# Tuning a minibinder against a Nocardia Hsp90 activator homologue

The starting design is a helical minibinder of 63 residues that lays its second and third helices across the target's strands and nearby loops. The target is the Activator of Hsp90 ATPase homologue 1/2-like C-terminal domain-containing protein from Nocardia, or possibly one domain of it.

Target sequence: MSTMSILGEVRPEHDPDAGGERVLLHYLRSYKQPVLDVWSACTARDQLARWFGVVSGGNGNLGVDPLDGPVPGPVAVRVEHCVAPHELVAHVDGELIEVRLEQVGVLTNLELVRRHLCPADAPAVGPRWQYLLDRLTAYLEGTPLPSWSAYPKPADEYR

Starting design: MALRLTPEERREFERLLDQGDFAKATAFVERVFEERGLDDEQLVRAVNQNYAGYYRRRRRARR

Folding the sequences together gives this model.
Amino acid sequence: MSTMSILGEVRPEHDPDAGGERVLLHYLRSYKQPVLDVWSACTARDQLARWFGVVSGGNGNLGVDPLDGPVPGPVAVRVEHCVAPHELVAHVDGELIEVRLEQVGVLTNLELVRRHLCPADAPAVGPRWQYLLDRLTAYLEGTPLPSWSAYPKPADEYR
Amino acid sequence: MALRLTPEERREFERLLDQGDFAKATAFVERVFEERGLDDEQLVRAVNQNYAGYYRRRRRARR
Repeated sequence: MSTMSILGEVRPEHDPDAGGERVLLHYLRSYKQPVLDVWSACTARDQLARWFGVVSGGNGNLGVDPLDGPVPGPVAVRVEHCVAPHELVAHVDGELIEVRLEQVGVLTNLELVRRHLCPADAPAVGPRWQYLLDRLTAYLEGTPLPSWSAYPKPADEYR
Repeated sequence: MALRLTPEERREFERLLDQGDFAKATAFVERVFEERGLDDEQLVRAVNQNYAGYYRRRRRARR
């Protein structure tokens, strides 16, 4: 029986010279909810407030007060690109993320990529995005949201 | 009902993921498990478990 943990993966990010030490984090998830429902969970303020955070601001320049997690106060979110219901590119507290959704048969695929990460930061950053995706999953499924304080943080799996 | 792909099915699934064909990989797994009679809840669980297995095997291969 495989573990219930759905870890992401650290991948090299393009072919840099001796000073280009960038990686990305790659996550895959599938949901039984339709693509429009998953999209709404990721973009609608009233839904984000139930699992991610309370959103303020507009026109792609947002403040988000997280409901839970390692960051105690509001973070800036800047939406770079949004093509409903398939693609969202945003900077969350300066972290560039790309989210892509696709309906595949009866399931919705979600791909999340965290770009431009210093390799030394991956053990700390990887579990955080894993945790956030687990909160999204719990929200969509109507199950209890994981708390950051109790969340297993498998930093070594992101080395 | 088994939520595991056969070795041949796993090779196809992983080939599709290695090529970046996420949608085709998911569709392949859906077809396999729908033919085994899994309902939607079992299906989504099976697909996610097989993604987790893929990444675990890649991680082990790199170490």

On the binder's helix 2, F22, T26 and E30 meet a target patch that includes L28, V104, L107 and N109. Helix 3 runs from the target's K32, past S30 and L28, to its acidic E9 and E157.

All structures and binding effects here are predicted by computation, not measured. Each round mutates the parent sequence, meaning the best binder so far.

## Round 1: R to K at position 58

Q: On helix 3, the binder's R58 forms a salt bridge with target E9, near the like-charged target R11. How does lysine compare?

A: It ranks worse and is dropped. Lysine keeps the same contacts, but binder R59 loses target L7, so the cost may be indirect.

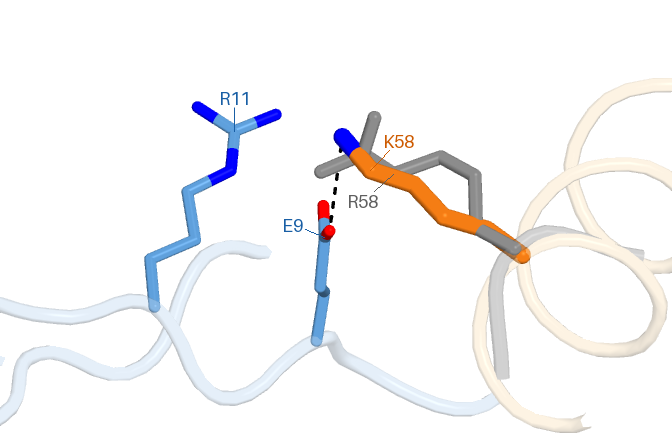
R to K at position 58, with the old side chain gray, the new one orange and target E9 and R11 blue. In every panel, a dashed line is a polar contact in that particular model; only those that persist from model to model count as bonds in the text.

## Round 2: R to G at position 59

Q: Binder R59 touches target L7, hydrogen bonds to the G8 and E157 backbones, and pairs with E157's charge. What happens without its side chain?

A: The ranking hardly moves, and the parent sequence stays. Glycine makes no lasting contact, but binder R62 gains a bond to the target's R159 backbone, perhaps compensating.

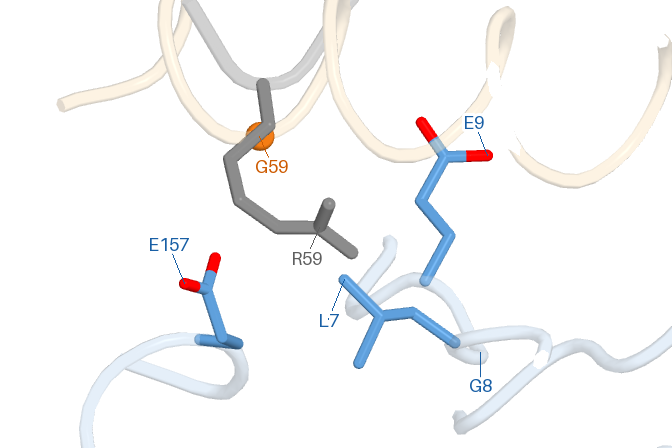
R to G at position 59, beside target L7, G8, E9 and E157.

## Round 3: R to N at position 59, R to Q at position 62

Q: Binder R59 pairs with target E157, while R62 bonds to the target's V10 backbone. What do neutral amides do here?

A: The pair underperforms in silico and is discarded. N59 bonds to the target backbone without a salt bridge, and Q62 only grazes target E9 and V10. Since glycine is tolerated at 59, suspicion falls on position 62, though neither mutation is tested alone.

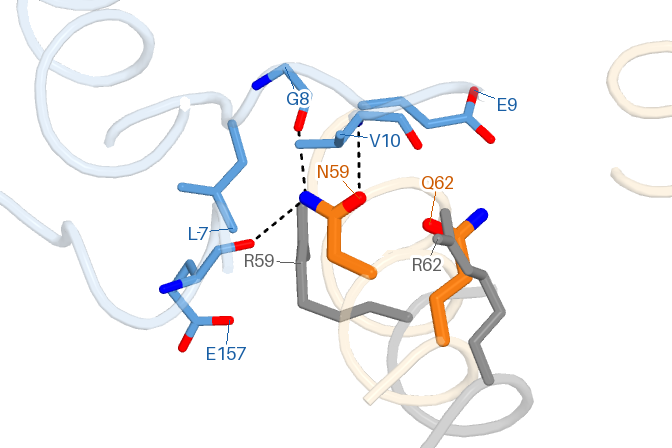
R to N at position 59 and R to Q at position 62, near target G8, E9, V10 and E157.

## Round 4: L to F at position 3

Q: Binder L3 sits in a loop, with no persistent target contact. What does phenylalanine change?

A: It gives a better predicted binder and joins the parent sequence. F3 also stays off the target, although binder F22 gains a backbone bond to target N109 and binder D40 meets target V106. No direct contact explains the gain.

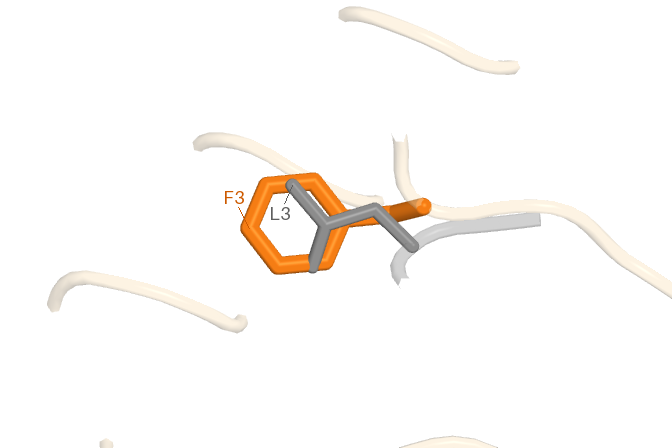
L to F at position 3, with no target residue close enough to draw.

## Round 5: N to S at position 50, Y to F at position 55

Q: On helix 3, N50 makes no lasting contact, while Y55 rests against target E9 and L28 and hydrogen bonds to H26. How does the double mutation fare?

A: It ranks better, and both mutations carry forward. S50 stays off the target, and F55 keeps the packing without the hydrogen bond. The hydroxyl seems dispensable, but neither mutation can claim the credit alone.

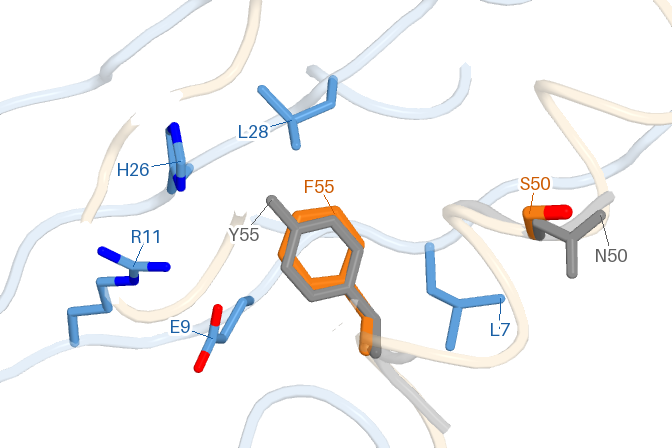
N to S at position 50 and Y to F at position 55, with target E9, H26 and L28.

## Round 6: V to Y at position 47

Q: Binder V47, on helix 3, leans against target L107. What follows from a larger, aromatic side chain?

A: The result is a far poorer predicted binder, so valine stays. Tyrosine reaches target S30 as well as L107, but binder N48 loses its packing with S30, and binder Y51 with target R29. The ring probably crowds its neighbours.

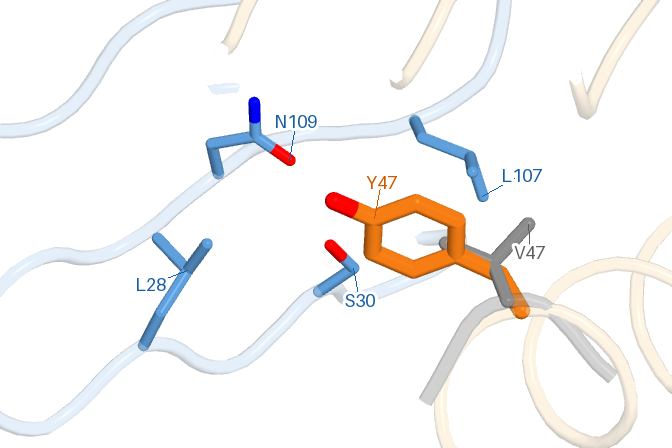
V to Y at position 47, among target L28, S30, L107 and N109.

## Round 7: F to I at position 22

Q: On helix 2, F22 lies against target L28, N109 and E111. How does isoleucine compare?

A: It ranks about the same and is not adopted. Isoleucine still covers target L28 and E111, suggesting that hydrophobic bulk suffices without a ring.

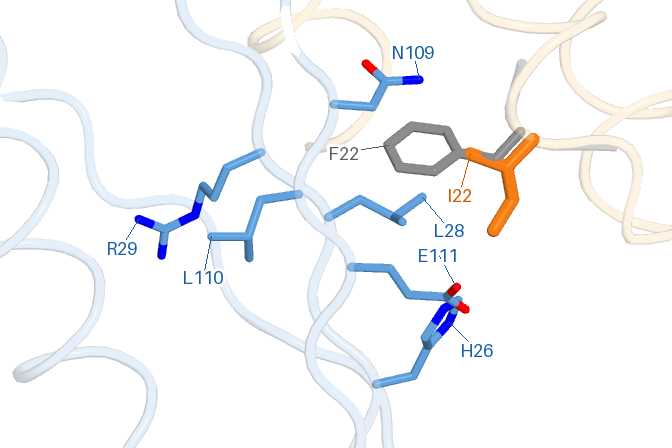
F to I at position 22, facing target L28, N109 and E111.

## Round 8: R to W at position 63

Q: The binder's terminal R63 brushes target D156 and E157. What does tryptophan do there?

A: It is predicted to destabilize the complex, so arginine remains. W63 only skims target R159, and binder R59 loses target L7 and G8. A positive charge may suit this acidic patch better.

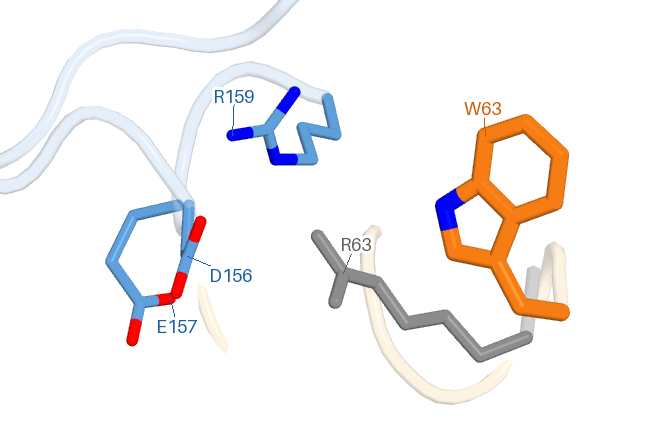
R to W at position 63, near target D156, E157 and R159.

## Round 9: Y to F at position 51

Q: Midway along helix 3, Y51 covers target L28, R29 and S30 and hydrogen bonds to S30 and N109. What happens without its hydroxyl?

A: The mutant outperforms in silico and becomes the parent sequence. F51 keeps target L28 and R29, while binder F22 regains a backbone bond to target N109 that was lost in round 5. Burying the hydroxyl may have cost more than its bonds repaid.

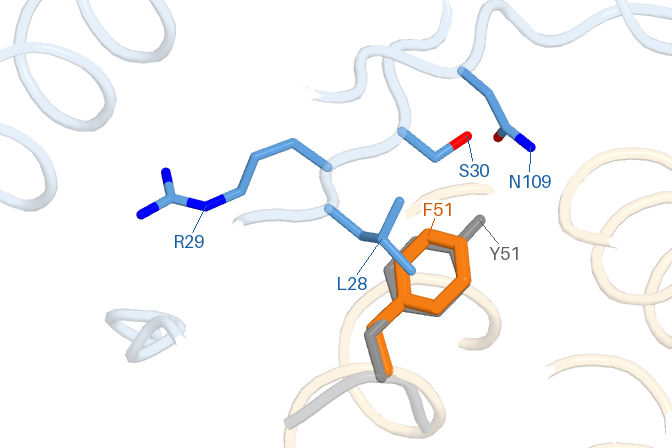
Y to F at position 51, against target L28, R29, S30 and N109.

## Round 10: F to Q at position 55

Q: Binder F55 rests on target E9 and L28. How does a flexible, polar side chain fare?

A: The prediction is essentially unchanged, and phenylalanine stays. Glutamine keeps both contacts and bonds to the target's H26 backbone, which may offset losing the ring.

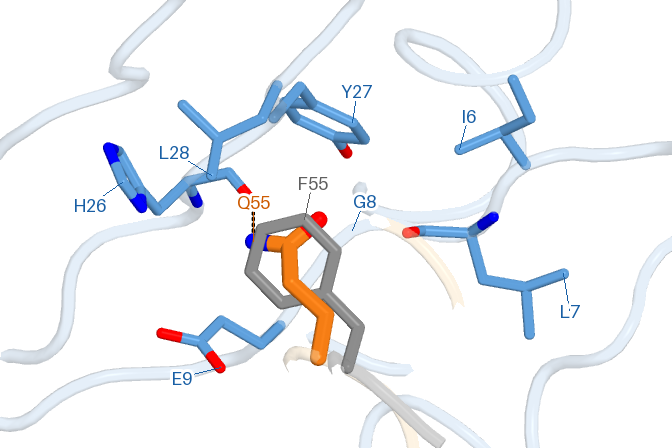
F to Q at position 55, beside target E9, H26 and L28.

## Round 11: A to E at position 23

Q: On helix 2, A23 lightly contacts target E102, V104 and N109. What does glutamate bring?

A: It ranks about level, leaving the parent sequence unchanged. Glutamate settles against target E102 and V104, but lost packing at binder L43 and N48 may cancel any benefit.

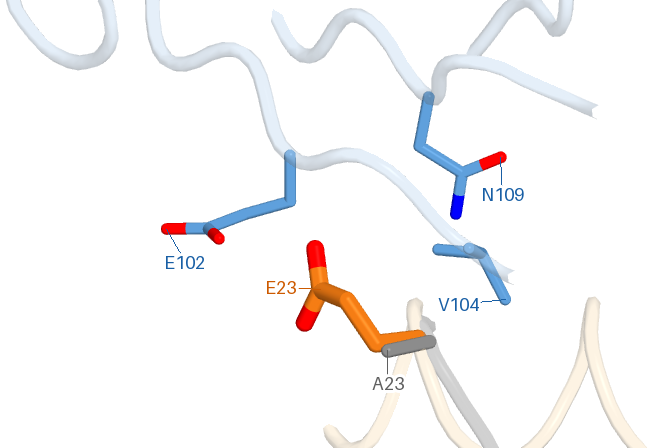
A to E at position 23, with target E102, V104 and N109.

## Round 12: A to V at position 23

Q: What if valine replaces that alanine, at the fringe of target E102, V104 and N109?

A: Valine ranks worse and is set aside. It meets target E102 and V104 as glutamate does, so those contacts do not explain the difference. Its branching near the backbone may suit the helix poorly.

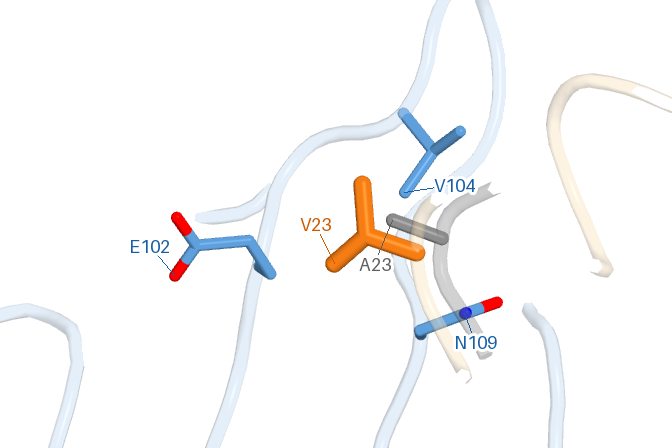
A to V at position 23, with target E102, V104 and N109.

## Round 13: N to W at position 48

Q: On helix 3, N48 nestles against target I6 and S30 and bonds to the S30 backbone. How does tryptophan fare?

A: It underperforms badly in silico, so asparagine remains. Tryptophan keeps the bond and spreads onto target T3, M4, R29 and T137, while binder L43 and V44 lose some packing. Its bulk probably unseats the helix.

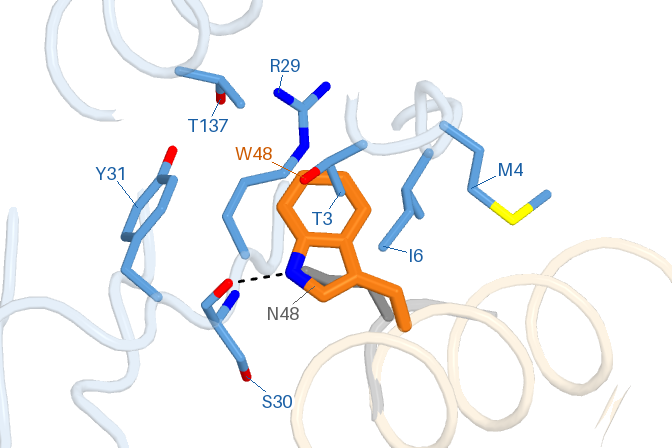
N to W at position 48, among target T3, M4, I6, R29, S30 and T137.

## Round 14: F to I at position 22, E to D at position 41

Q: Binder F22 now contacts target H26, L28, N109 and E111. Binder E41 forms a salt bridge with target K32, near the like-charged E141. What do smaller replacements do?

A: Together they make little predicted difference, and neither is kept. I22 retains target L28 and E111, while D41 holds the bridge farther from target E141. The surviving contacts appear sufficient.

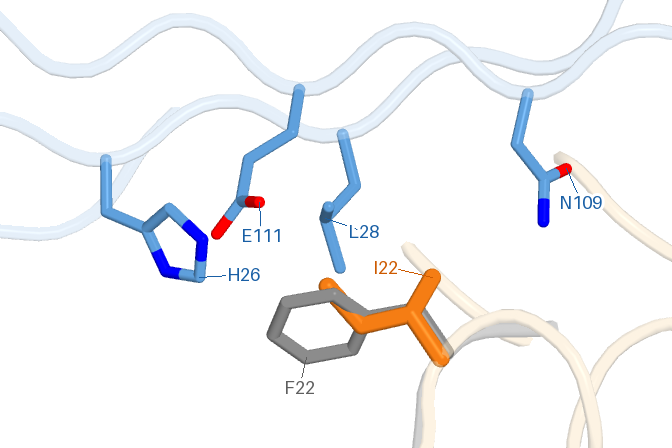
F to I at position 22, near target H26, L28, N109 and E111.

## Round 15: A to P at position 27, R to Q at position 45

Q: A27 on helix 2 grazes target V104, and R45 on helix 3 lies against target M1. What do proline and glutamine do?

A: They are predicted to destabilize the complex greatly, and both are dropped. P27 presses on target V104, while Q45 leaves target M1 and just reaches T3. Proline may distort the helix, though its effect is not isolated.

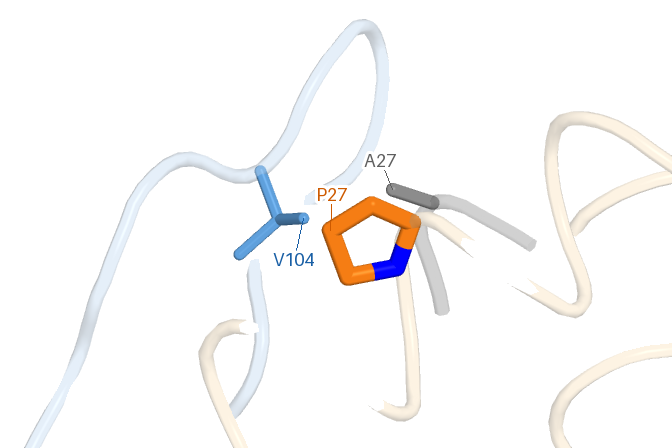
A to P at position 27, beside target V104.

## Round 16: D to V at position 40

Q: Early in helix 3, D40 sits against target V106. How does a hydrophobic replacement compare?

A: It ranks much the same, and aspartate stays. Valine only skirts target K32, V106 and L107, probably burying too little surface to matter.

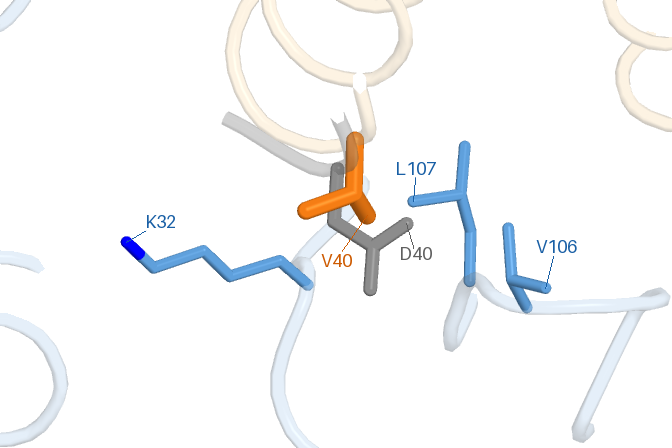
D to V at position 40, near target K32, V106 and L107.

## The final design and what the target favors

The best design comes from round 9 and ranks far better than the start. It carries L to F at position 3, N to S at position 50, and Y to F at positions 51 and 55.

Final design: MAFRLTPEERREFERLLDQGDFAKATAFVERVFEERGLDDEQLVRAVNQSFAGYFRRRRRARR

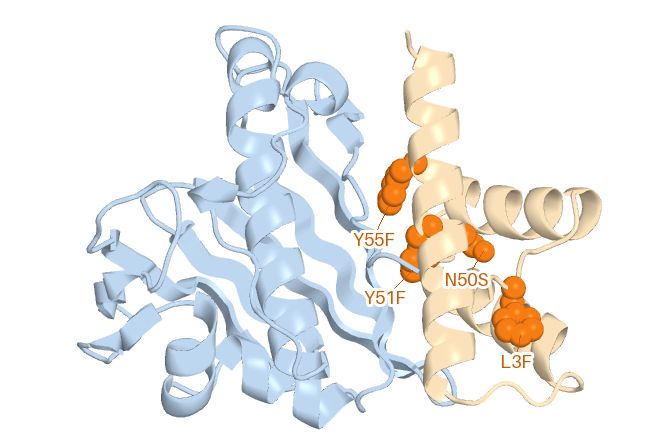
The final complex, with the target pale blue, the binder pale orange and the mutated side chains as orange spheres.

The predictions favor a hydrophobic binder face over the target's L28 and L107: phenylalanine at 51, phenylalanine or isoleucine at 22, and compact valine at 47. Position 55 accepts phenylalanine or glutamine, and phenylalanine is favored at 3, away from the interface.

Around that face, the models favor a small hydrogen-bonding residue at binder position 48, an acid at 41 opposite target K32, and arginines at 58, 63 and possibly 62. Binder T26, E30 and V44 also carry modelled contacts, but no alternatives are tested.

The predictions disfavor large aromatics at 47, 48 and 63, valine at 23, and probably proline within helix 2. Touching more of the target does not by itself make a better predicted binder.